# Reading an antibody interface on an archaeal Mth938-like protein

The antibody Fv studied here covers a surface of helix, strand and loop on an archaeal Mth938-like domain-containing protein. The patch mixes aspartates and arginines with nonpolar side chains.

Target sequence: MEVEHYSFGRIRIGGRDYTSDVIVGPDFLKPNWWRKEGHRVFLEDIEEVFDLRPEVVVFGTGASGRVVVDDAVIEKLRNLGAEVIVERTDEAVKRYNKLLKAGRRVVLAAHLTC

Starting Fv: VH: EVQLVESGGGLVQPGRSLRLSCAASGFTSIILGSNWVRQAPGKGLEWVSGIAIMTGKTSYADSVQGRFTISRDNGKNSLYLQMNSLRAEDTALYFCAKDVATRGVPFHNFVWGQGTMVTVSS VL: QSELTQPRSVSGSPGQSVTISCTGSSSNIGGGLPVHWYQQHPGKAPKLLISGNSRRASGVPDRFSGSKSGNTASLTISGLQAEDEADYYCQSRGENLSEHVFGTGTDVTVL

The predicted pose of the binder on its target:
Amino acid sequence: MEVEHYSFGRIRIGGRDYTSDVIVGPDFLKPNWWRKEGHRVFLEDIEEVFDLRPEVVVFGTGASGRVVVDDAVIEKLRNLGAEVIVERTDEAVKRYNKLLKAGRRVVLAAHLTC
Amino acid sequence: EVQLVESGGGLVQPGRSLRLSCAASGFTSIILGSNWVRQAPGKGLEWVSGIAIMTGKTSYADSVQGRFTISRDNGKNSLYLQMNSLRAEDTALYFCAKDVATRGVPFHNFVWGQGTMVTVSS
Amino acid sequence: QSELTQPRSVSGSPGQSVTISCTGSSSNIGGGLPVHWYQQHPGKAPKLLISGNSRRASGVPDRFSGSKSGNTASLTISGLQAEDEADYYCQSRGENLSEHVFGTGTDVTVL
């Protein structure tokens, strides 16, 4: 599923706008992605991503880059064979779409605001 | 070469139990989930149950919830379906299907076995 | 038990085009979830034709094409041939990765 548009606090996927954080892949969309801490990503926050068996995971850290991805998350994803990319959400969306169009099994986990 | 071979089908009376097995071999693709799909004679495909490979999370169709149990043995590359309290409407060809990802393809899809026939009749 | 609706049957003469619809809702097809298509000949296992709405599987002739608009996915068979006489099913993902939904199935007859 391609990201059609992103602006601060809003992301358009499948013709719909979402105003809460999302996880999206080629055939997966989790709207209202809730985390234990608003600016952290722990293992428990992304369990569904492990079942997607992605080649690449792109984390969007918000417009100001405030989200910190826990080292345990990065380690587990790399041990499963995934490349992990962490960028501000505007760049993360561009990278996700580029990788998707190139035929990669890529997942975007995006914080939409600060 | 990918191969899925189902076994354990047969004729059983209503209320009895049956255990289906599926042996997998030749997979070079990434497997995301394993599934049972059934097809009653002359009818369409009905998804029955699935198990996610990484978390082991199971799901069931409403028609079989509480009666059927999906399980696996990763050491033997085997998938199982324990079918209890069988009913006449469970009569179907049961396919093993794996949800696979192929290199260079961002989507995943089912790869199918040939099926094993289950007949529930008095 | 299917949430995806297909016509029960379609027919066409050799060389004609037929289109099979697969209608879901805003929570699945209309929400952007991709649709896969399978062909099943009598007594055979289903075979993948189309993944991700429009991507032909390896070895599938280009007379098979898929598209999606709104809540509806479509499979078109152009230049219908006798071997295309079979049942056709669409599929989408359910609420989680271990859940799947098949269409009601369409019997294609070649006249």

At the start, heavy CDR-H1 and CDR-H2 lie over target Asp51, Leu52 and Arg53. CDR-H3 reaches target Pro26, Asp27, Gly103 and Arg105, while the light chain meets target Asp27, Phe28 and Leu52.

All structures and outcomes here come from computer prediction, with no experiment behind them. Each mutant is made from and compared with the template, the best design so far. Binder residues are marked heavy or light, and numbering runs sequentially along each chain instead of following an antibody scheme.

## Heavy A101D and H108Y

What happens when CDR-H3 takes heavy A101D and H108Y together?

The pair is predicted to be very harmful. In the template, heavy Ala101 rests against target Arg105, and heavy His108 hydrogen-bonds to target Asp27. The mutant cannot be placed reliably, so its contacts are unknown. Aspartate might seem a natural partner for arginine, but either larger side chain could crowd the loop.

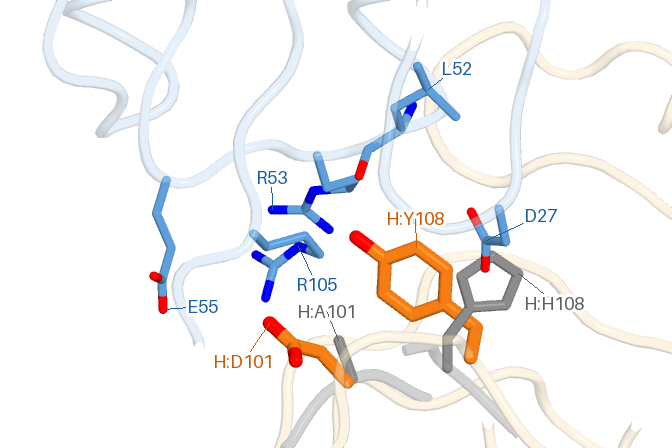
Heavy A101D and H108Y are overlaid on the template's pose, with old side chains gray, new ones orange, and target residues including Asp27 and Arg105 blue. Only one of the repeated predictions is pictured each time, with dashes for its possible hydrogen bonds; the text counts only contacts that most of the models share.

## Heavy T102P and light L97P

How do two prolines fare, heavy T102P in CDR-H3 and light L97P in CDR-L3?

The modelled interface improves, and this mutant becomes the template. Heavy position 102 has no lasting target contact before or after. Light Leu97 lies against target Phe28 and Leu52, whereas the proline only grazes Phe28. These contacts do not explain the gain, though either proline may stiffen its loop in a useful shape.

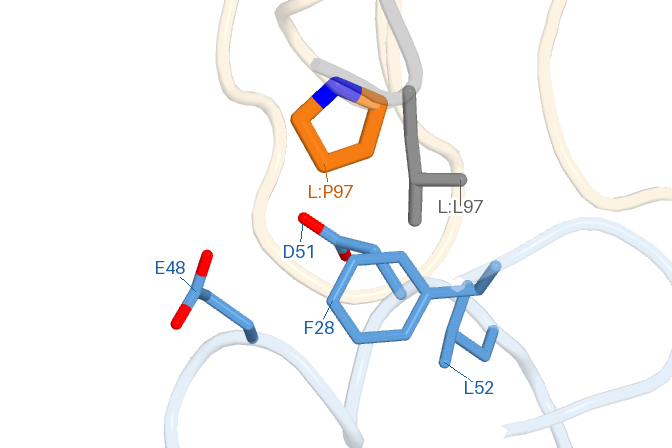
Light L97P is shown with target Phe28, Glu48, Asp51 and Leu52.

## Heavy I31Q and T55N

What follows from two amides, heavy I31Q in CDR-H1 and T55N in CDR-H2?

The modelled interface deteriorates, so the template stays. Heavy position 31 keeps its backbone hydrogen bond to target Arg53. Heavy Asn55 keeps the backbone bond to target Asp51 but loses threonine's side-chain bond and packing there. Heavy Ala52 also parts from target Asp51, and heavy Met54 from target Phe50. The losses point toward T55N, although it is not tested alone.

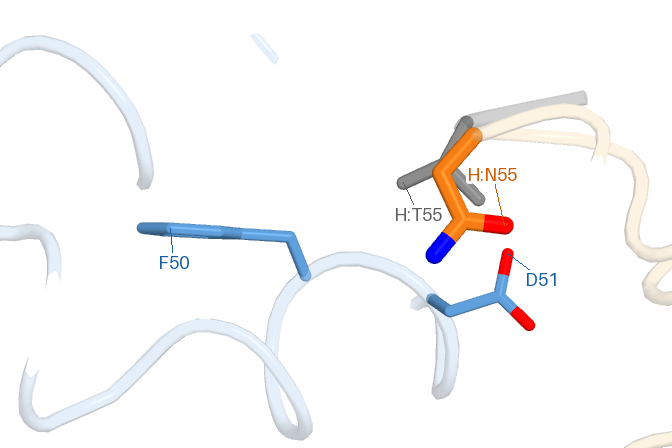
Heavy T55N appears beside target Phe50 and Asp51.

## Heavy T55Y and light P34N

What is the effect of heavy T55Y combined with light P34N in CDR-L1?

It is predicted to be severely harmful. The template's heavy Thr55 hydrogen-bonds to target Asp51, and light Pro34 sits against target Pro26 and Asp27. No trustworthy arrangement emerges for the mutant. Tyrosine may be too bulky to replace threonine, but the two effects cannot be separated.

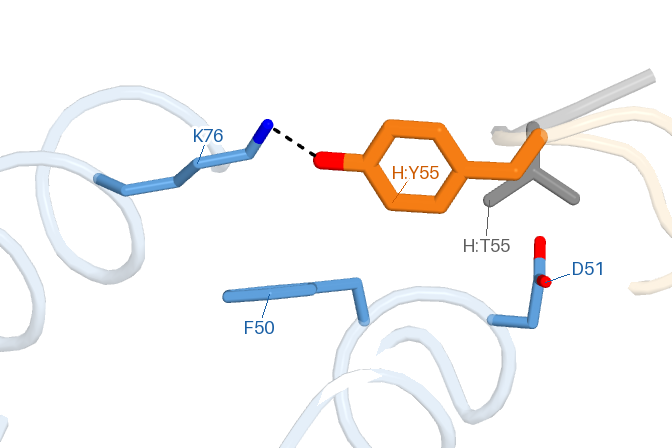
Heavy T55Y is drawn with target Phe50, Asp51 and Lys76.

## Heavy H108F and light P34A

Do heavy H108F and light P34A help, harm or change nothing?

Together they are predicted to be harmful. Heavy Phe108 cannot make histidine's side-chain hydrogen bond to target Asp27 and leans on target Arg105 instead. Light Ala34 loses target Pro26, although it still touches Asp27 and adds a backbone bond to it. Heavy Ala52 and Ala101 lose their packing too. The missing histidine bond is one plausible cost among several.

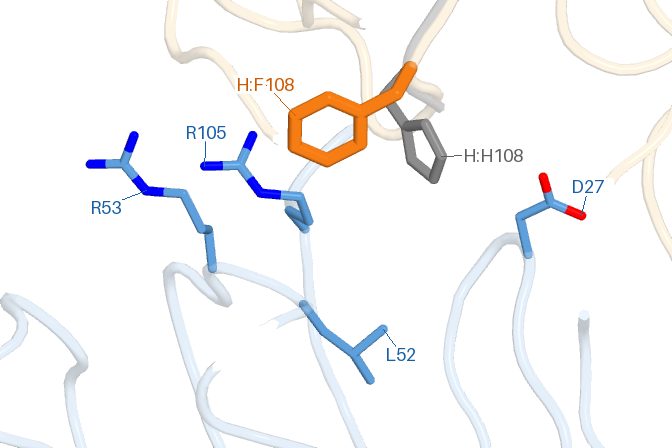
Heavy H108F is seen among target Asp27, Leu52, Arg53 and Arg105.

## Heavy P106F and F107V

How does CDR-H3 respond to the neighbouring substitutions heavy P106F and F107V?

The modelled interface deteriorates sharply. In the template, heavy Pro106 nestles against target Pro26, Leu100 and Gly103, and heavy Phe107 also covers Pro26. The mutant's placement is too uncertain to read. Moving the aromatic bulk and removing proline's constraint probably spoils a close nonpolar fit.

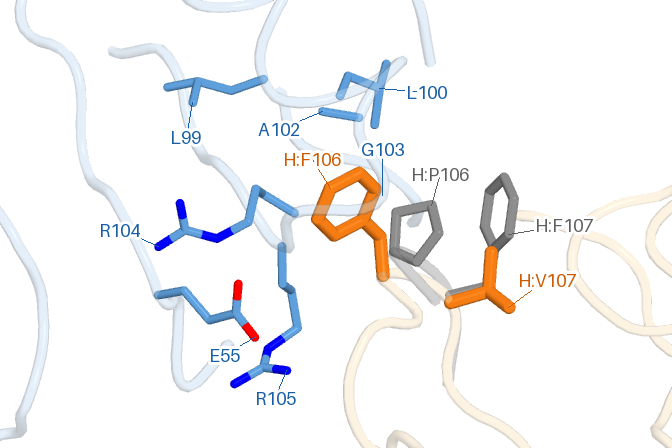
Heavy P106F and F107V are superimposed on the template's pose near target Leu100, Gly103 and Arg105.

## Heavy A101S

What does one added hydroxyl do, as in heavy A101S?

This substitution alone is predicted to be very harmful. The methyl group of heavy Ala101 touches target Arg105, while the serine mutant yields no dependable complex. Along with the earlier aspartate mutant, this suggests a snug site that poorly accommodates extra size or polarity.

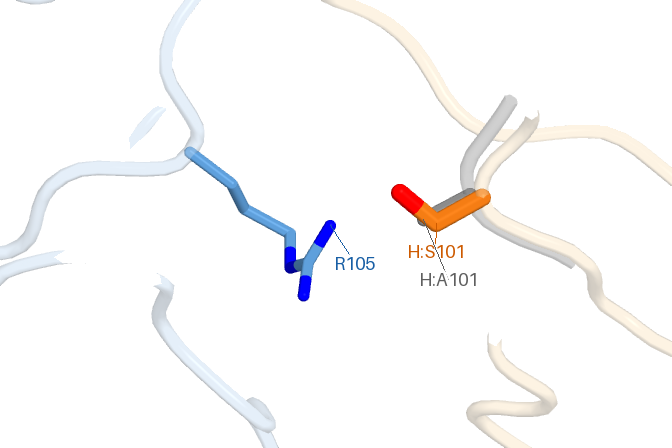
Heavy A101S is laid onto the template's pose beside target Arg105.

## Heavy V105I and light S26D

What comes of heavy V105I in CDR-H3 with light S26D in CDR-L1?

The pair is predicted to be harmless but brings no clear gain, and it is not kept. Valine and isoleucine at heavy position 105 both just brush target Gly103. Light Asp26 turns serine's faint contact with target Arg16 into packing and a salt bridge. The cost of stripping water from the charges may offset their attraction.

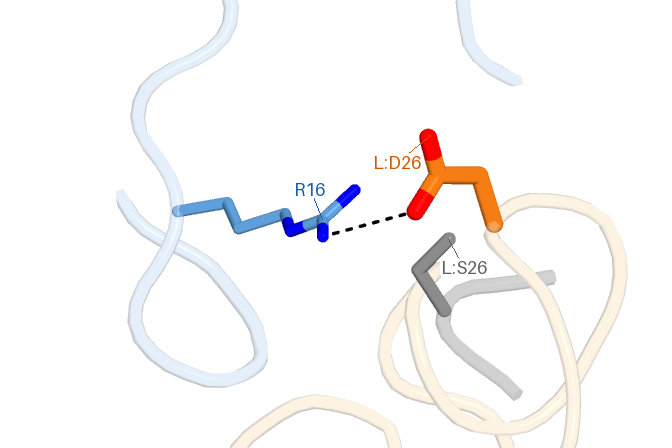
Light S26D is shown next to target Arg16.

## Light P34R

How does a positive charge in CDR-L1 fare, introduced by light P34R?

The modelled interface deteriorates greatly. Light Pro34 fits against target Pro26 and Asp27, and with arginine the Fv has no credible placement. Although the nearby aspartate offers an opposite charge, the long side chain probably lacks room.

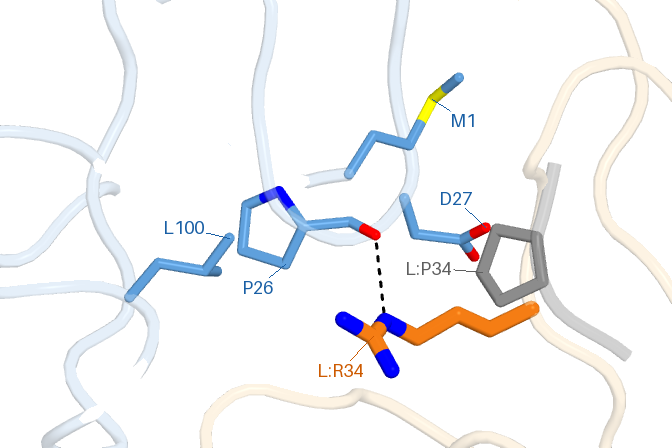
Light P34R appears with target Met1, Pro26, Asp27 and Leu100.

## Heavy M54Y and G104S

What results from heavy M54Y in CDR-H2 plus G104S in CDR-H3?

The modelled interface holds about level, and the template stands. Heavy Tyr54 retains methionine's contacts with target Phe50 and Asp51, trades Arg53 and Leu80 for Lys76, and makes a backbone bond to Asp51. Heavy Ser104 skims target Gly103, as glycine does, and also Glu55. Heavy Ile53 gains target Arg53, and heavy Thr55 gains target Glu47. Gains and losses appear to cancel.

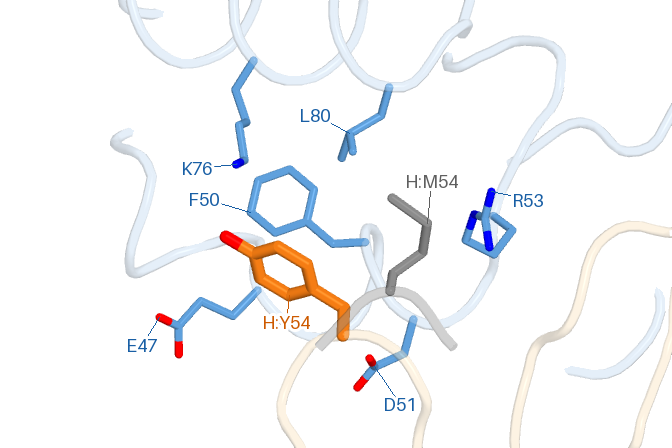
Heavy M54Y is drawn among target Phe50, Asp51, Arg53, Lys76 and Leu80.

## Heavy T55S

Does removing a methyl group through heavy T55S matter?

It is predicted to be helpful, and the mutant becomes the template. Heavy Ser55 preserves the backbone and side-chain hydrogen bonds to target Asp51 while shedding threonine's packing against it. Given the asparagine and tyrosine mutants, a hydroxyl on a short side chain seems to be what counts, and the methyl may hinder its approach.

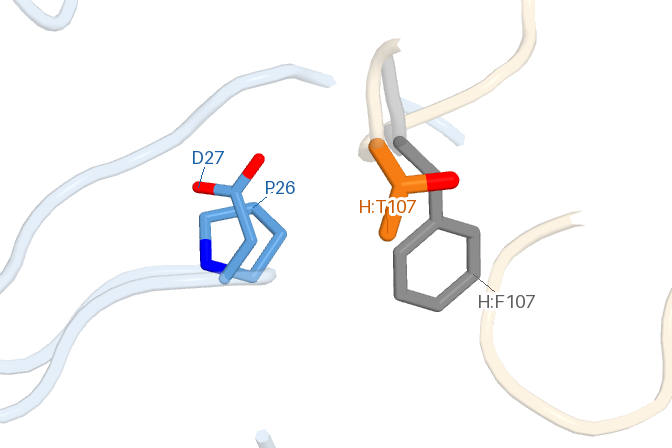
Heavy T55S is shown with target Phe50 and Asp51.

## Heavy F107T

Setting T55S aside for a moment, what does heavy F107T in CDR-H3 do to the preceding template, from which it is made?

It is predicted to be harmful and is not carried forward. Heavy Thr107 still touches target Pro26, as phenylalanine does, so the partner is unchanged. A broad aromatic face probably covers the proline ring better than a small polar side chain can.

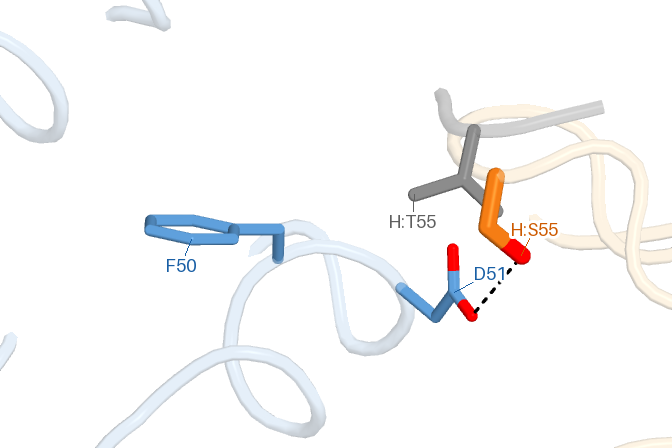
Heavy F107T appears beside target Pro26 and Asp27.

## Heavy I31D and light G30T

On the template carrying heavy Ser55, how do heavy I31D in CDR-H1 and light G30T in CDR-L1 fare?

The modelled interface improves, and both are kept. Heavy Asp31 makes the same backbone bond to target Arg53 as isoleucine, with no salt bridge seen. Light Thr30 gives up glycine's faint contacts with target Gly14 and Arg16. Elsewhere, light Ile29 settles against target Leu29 and Pro31, and heavy Met54 gains a backbone bond to target Asp51. The benefit may therefore come indirectly, through loop adjustment.

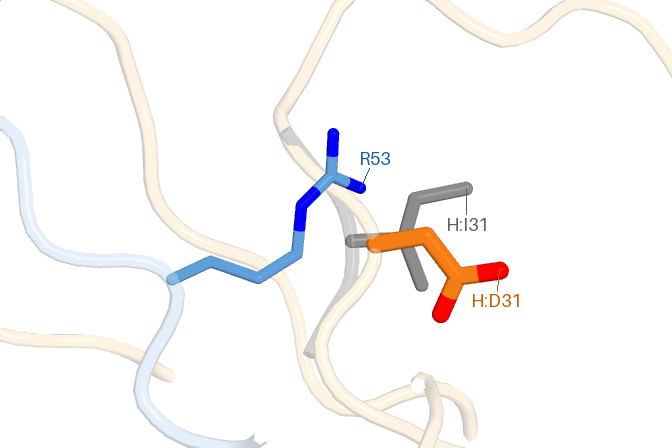
Heavy I31D is pictured with target Arg53.

## Light G32N and P34N

What happens when CDR-L1 receives two asparagines, light G32N and P34N?

They are predicted to be helpful and join the template. Light Gly32 only grazes target Met1, whereas asparagine hydrogen-bonds to target Tyr18 and the Ile13 backbone and lies against Gly14 and Arg16. Light Asn34 exchanges proline's contacts with target Met1 and Asp27 for a bond to the Pro26 backbone. Amides suit such sites because they both donate and accept hydrogen bonds.

Heavy Ile53 also gains target Asp51, heavy Phe107 gains target Asp27, and heavy His108 now bonds to Asp27 through its backbone instead of its side chain. Since P34N is accepted here, T55Y looks the likelier cause of their earlier joint result.

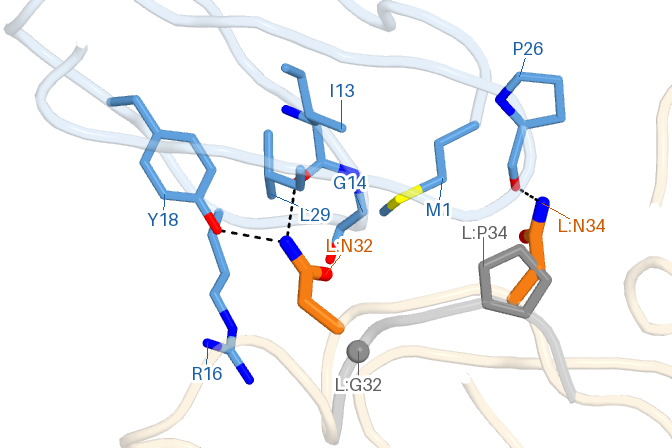
Light G32N and P34N are shown with target Ile13, Gly14, Arg16, Tyr18 and Pro26.

## Heavy P106V

What is the effect of a similarly sized side chain in CDR-H3, through heavy P106V?

The modelled interface deteriorates, so proline stays. Heavy Val106 keeps target Pro26 and Gly103 but swaps Leu100 for Arg104. Heavy His108 regains its side-chain bond to target Asp27, yet the new contacts of heavy Ile53 and Phe107 disappear. Proline's ring probably both fills this spot and sets the loop's shape.

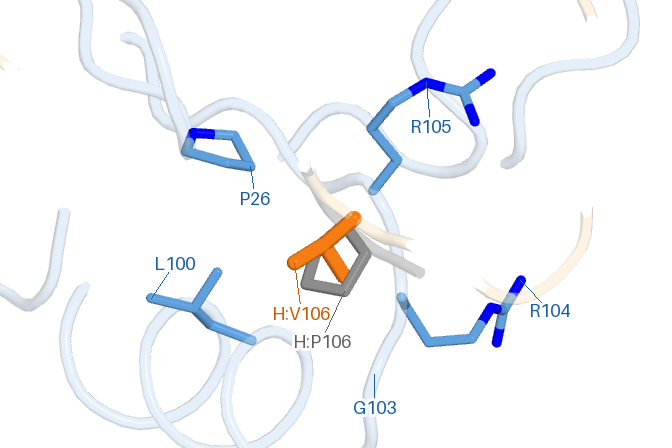
Heavy P106V is seen among target Pro26, Leu100, Gly103 and Arg104.

## Heavy S55T and light N32G

What follows when heavy S55T and light N32G restore two starting residues?

The pair is predicted to be harmful, and the template is retained. Heavy Thr55 keeps the hydrogen bonds to target Asp51 and adds packing. Light Gly32 loses the bonds to target Ile13 and Tyr18, leaving only glancing contact with Met1 and Arg16. Both substitutions may contribute, since serine already outperforms threonine on its own.

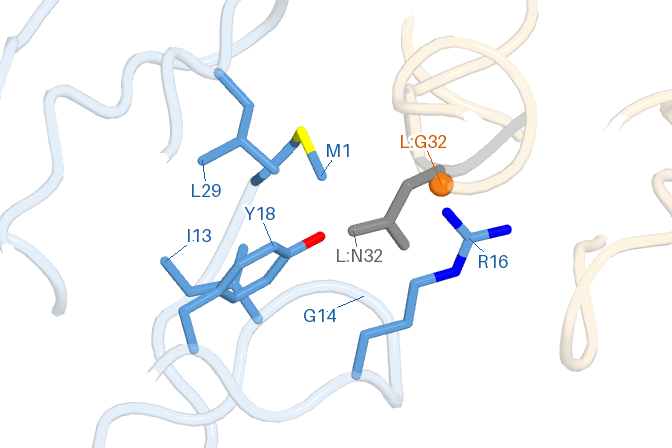
Light N32G appears with target Met1, Ile13, Gly14, Arg16 and Tyr18.

## What this target wants from a binder

The best design carries heavy I31D, T55S and T102P with light G30T, G32N, P34N and L97P. Its interface is modelled with confidence and ranks far above the starting one.

Final Fv: VH: EVQLVESGGGLVQPGRSLRLSCAASGFTSIDLGSNWVRQAPGKGLEWVSGIAIMSGKTSYADSVQGRFTISRDNGKNSLYLQMNSLRAEDTALYFCAKDVAPRGVPFHNFVWGQGTMVTVSS VL: QSELTQPRSVSGSPGQSVTISCTGSSSNITGNLNVHWYQQHPGKAPKLLISGNSRRASGVPDRFSGSKSGNTASLTISGLQAEDEADYYCQSRGENPSEHVFGTGTDVTVL

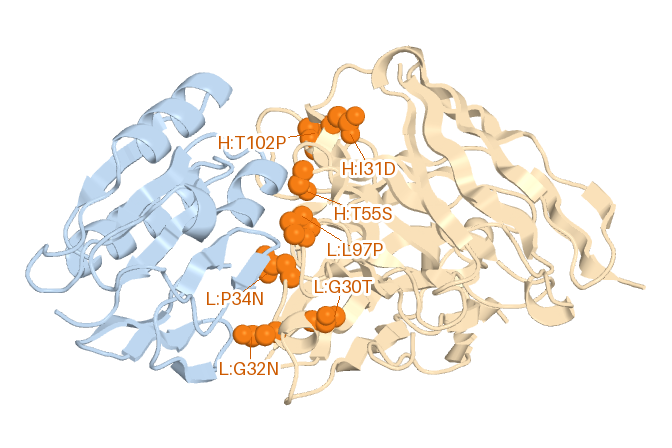
The whole final complex shows the target in pale blue, the binder in pale orange, and side chains that differ from the start as orange spheres.

In the heavy chain, the predictions favor a close nonpolar fit from CDR-H3: Ala101 against target Arg105, and rigid Pro106 and aromatic Phe107 over target Pro26. Heavy His108 seems best kept beside target Asp27, although it is never varied alone. At target Asp51 they favor the small hydroxyl of heavy Ser55, while heavy position 54 appears to accept either methionine or tyrosine.

In the light chain, they favor compact hydrogen-bonding residues, with Asn32 reaching target Ile13 and Tyr18 and Asn34 reaching the target Pro26 backbone. These asparagines, the two added prolines, and heavy Asp31 with light Thr30 are each supported only as pairs.

The predictions argue against polarity at heavy 101, bulk at heavy 55, arginine at light 34, and replacing the rings at heavy 106 and 107. A nearby opposite charge is not enough to justify a substitution, as shape and well-placed hydrogen bonds appear to matter more on this surface.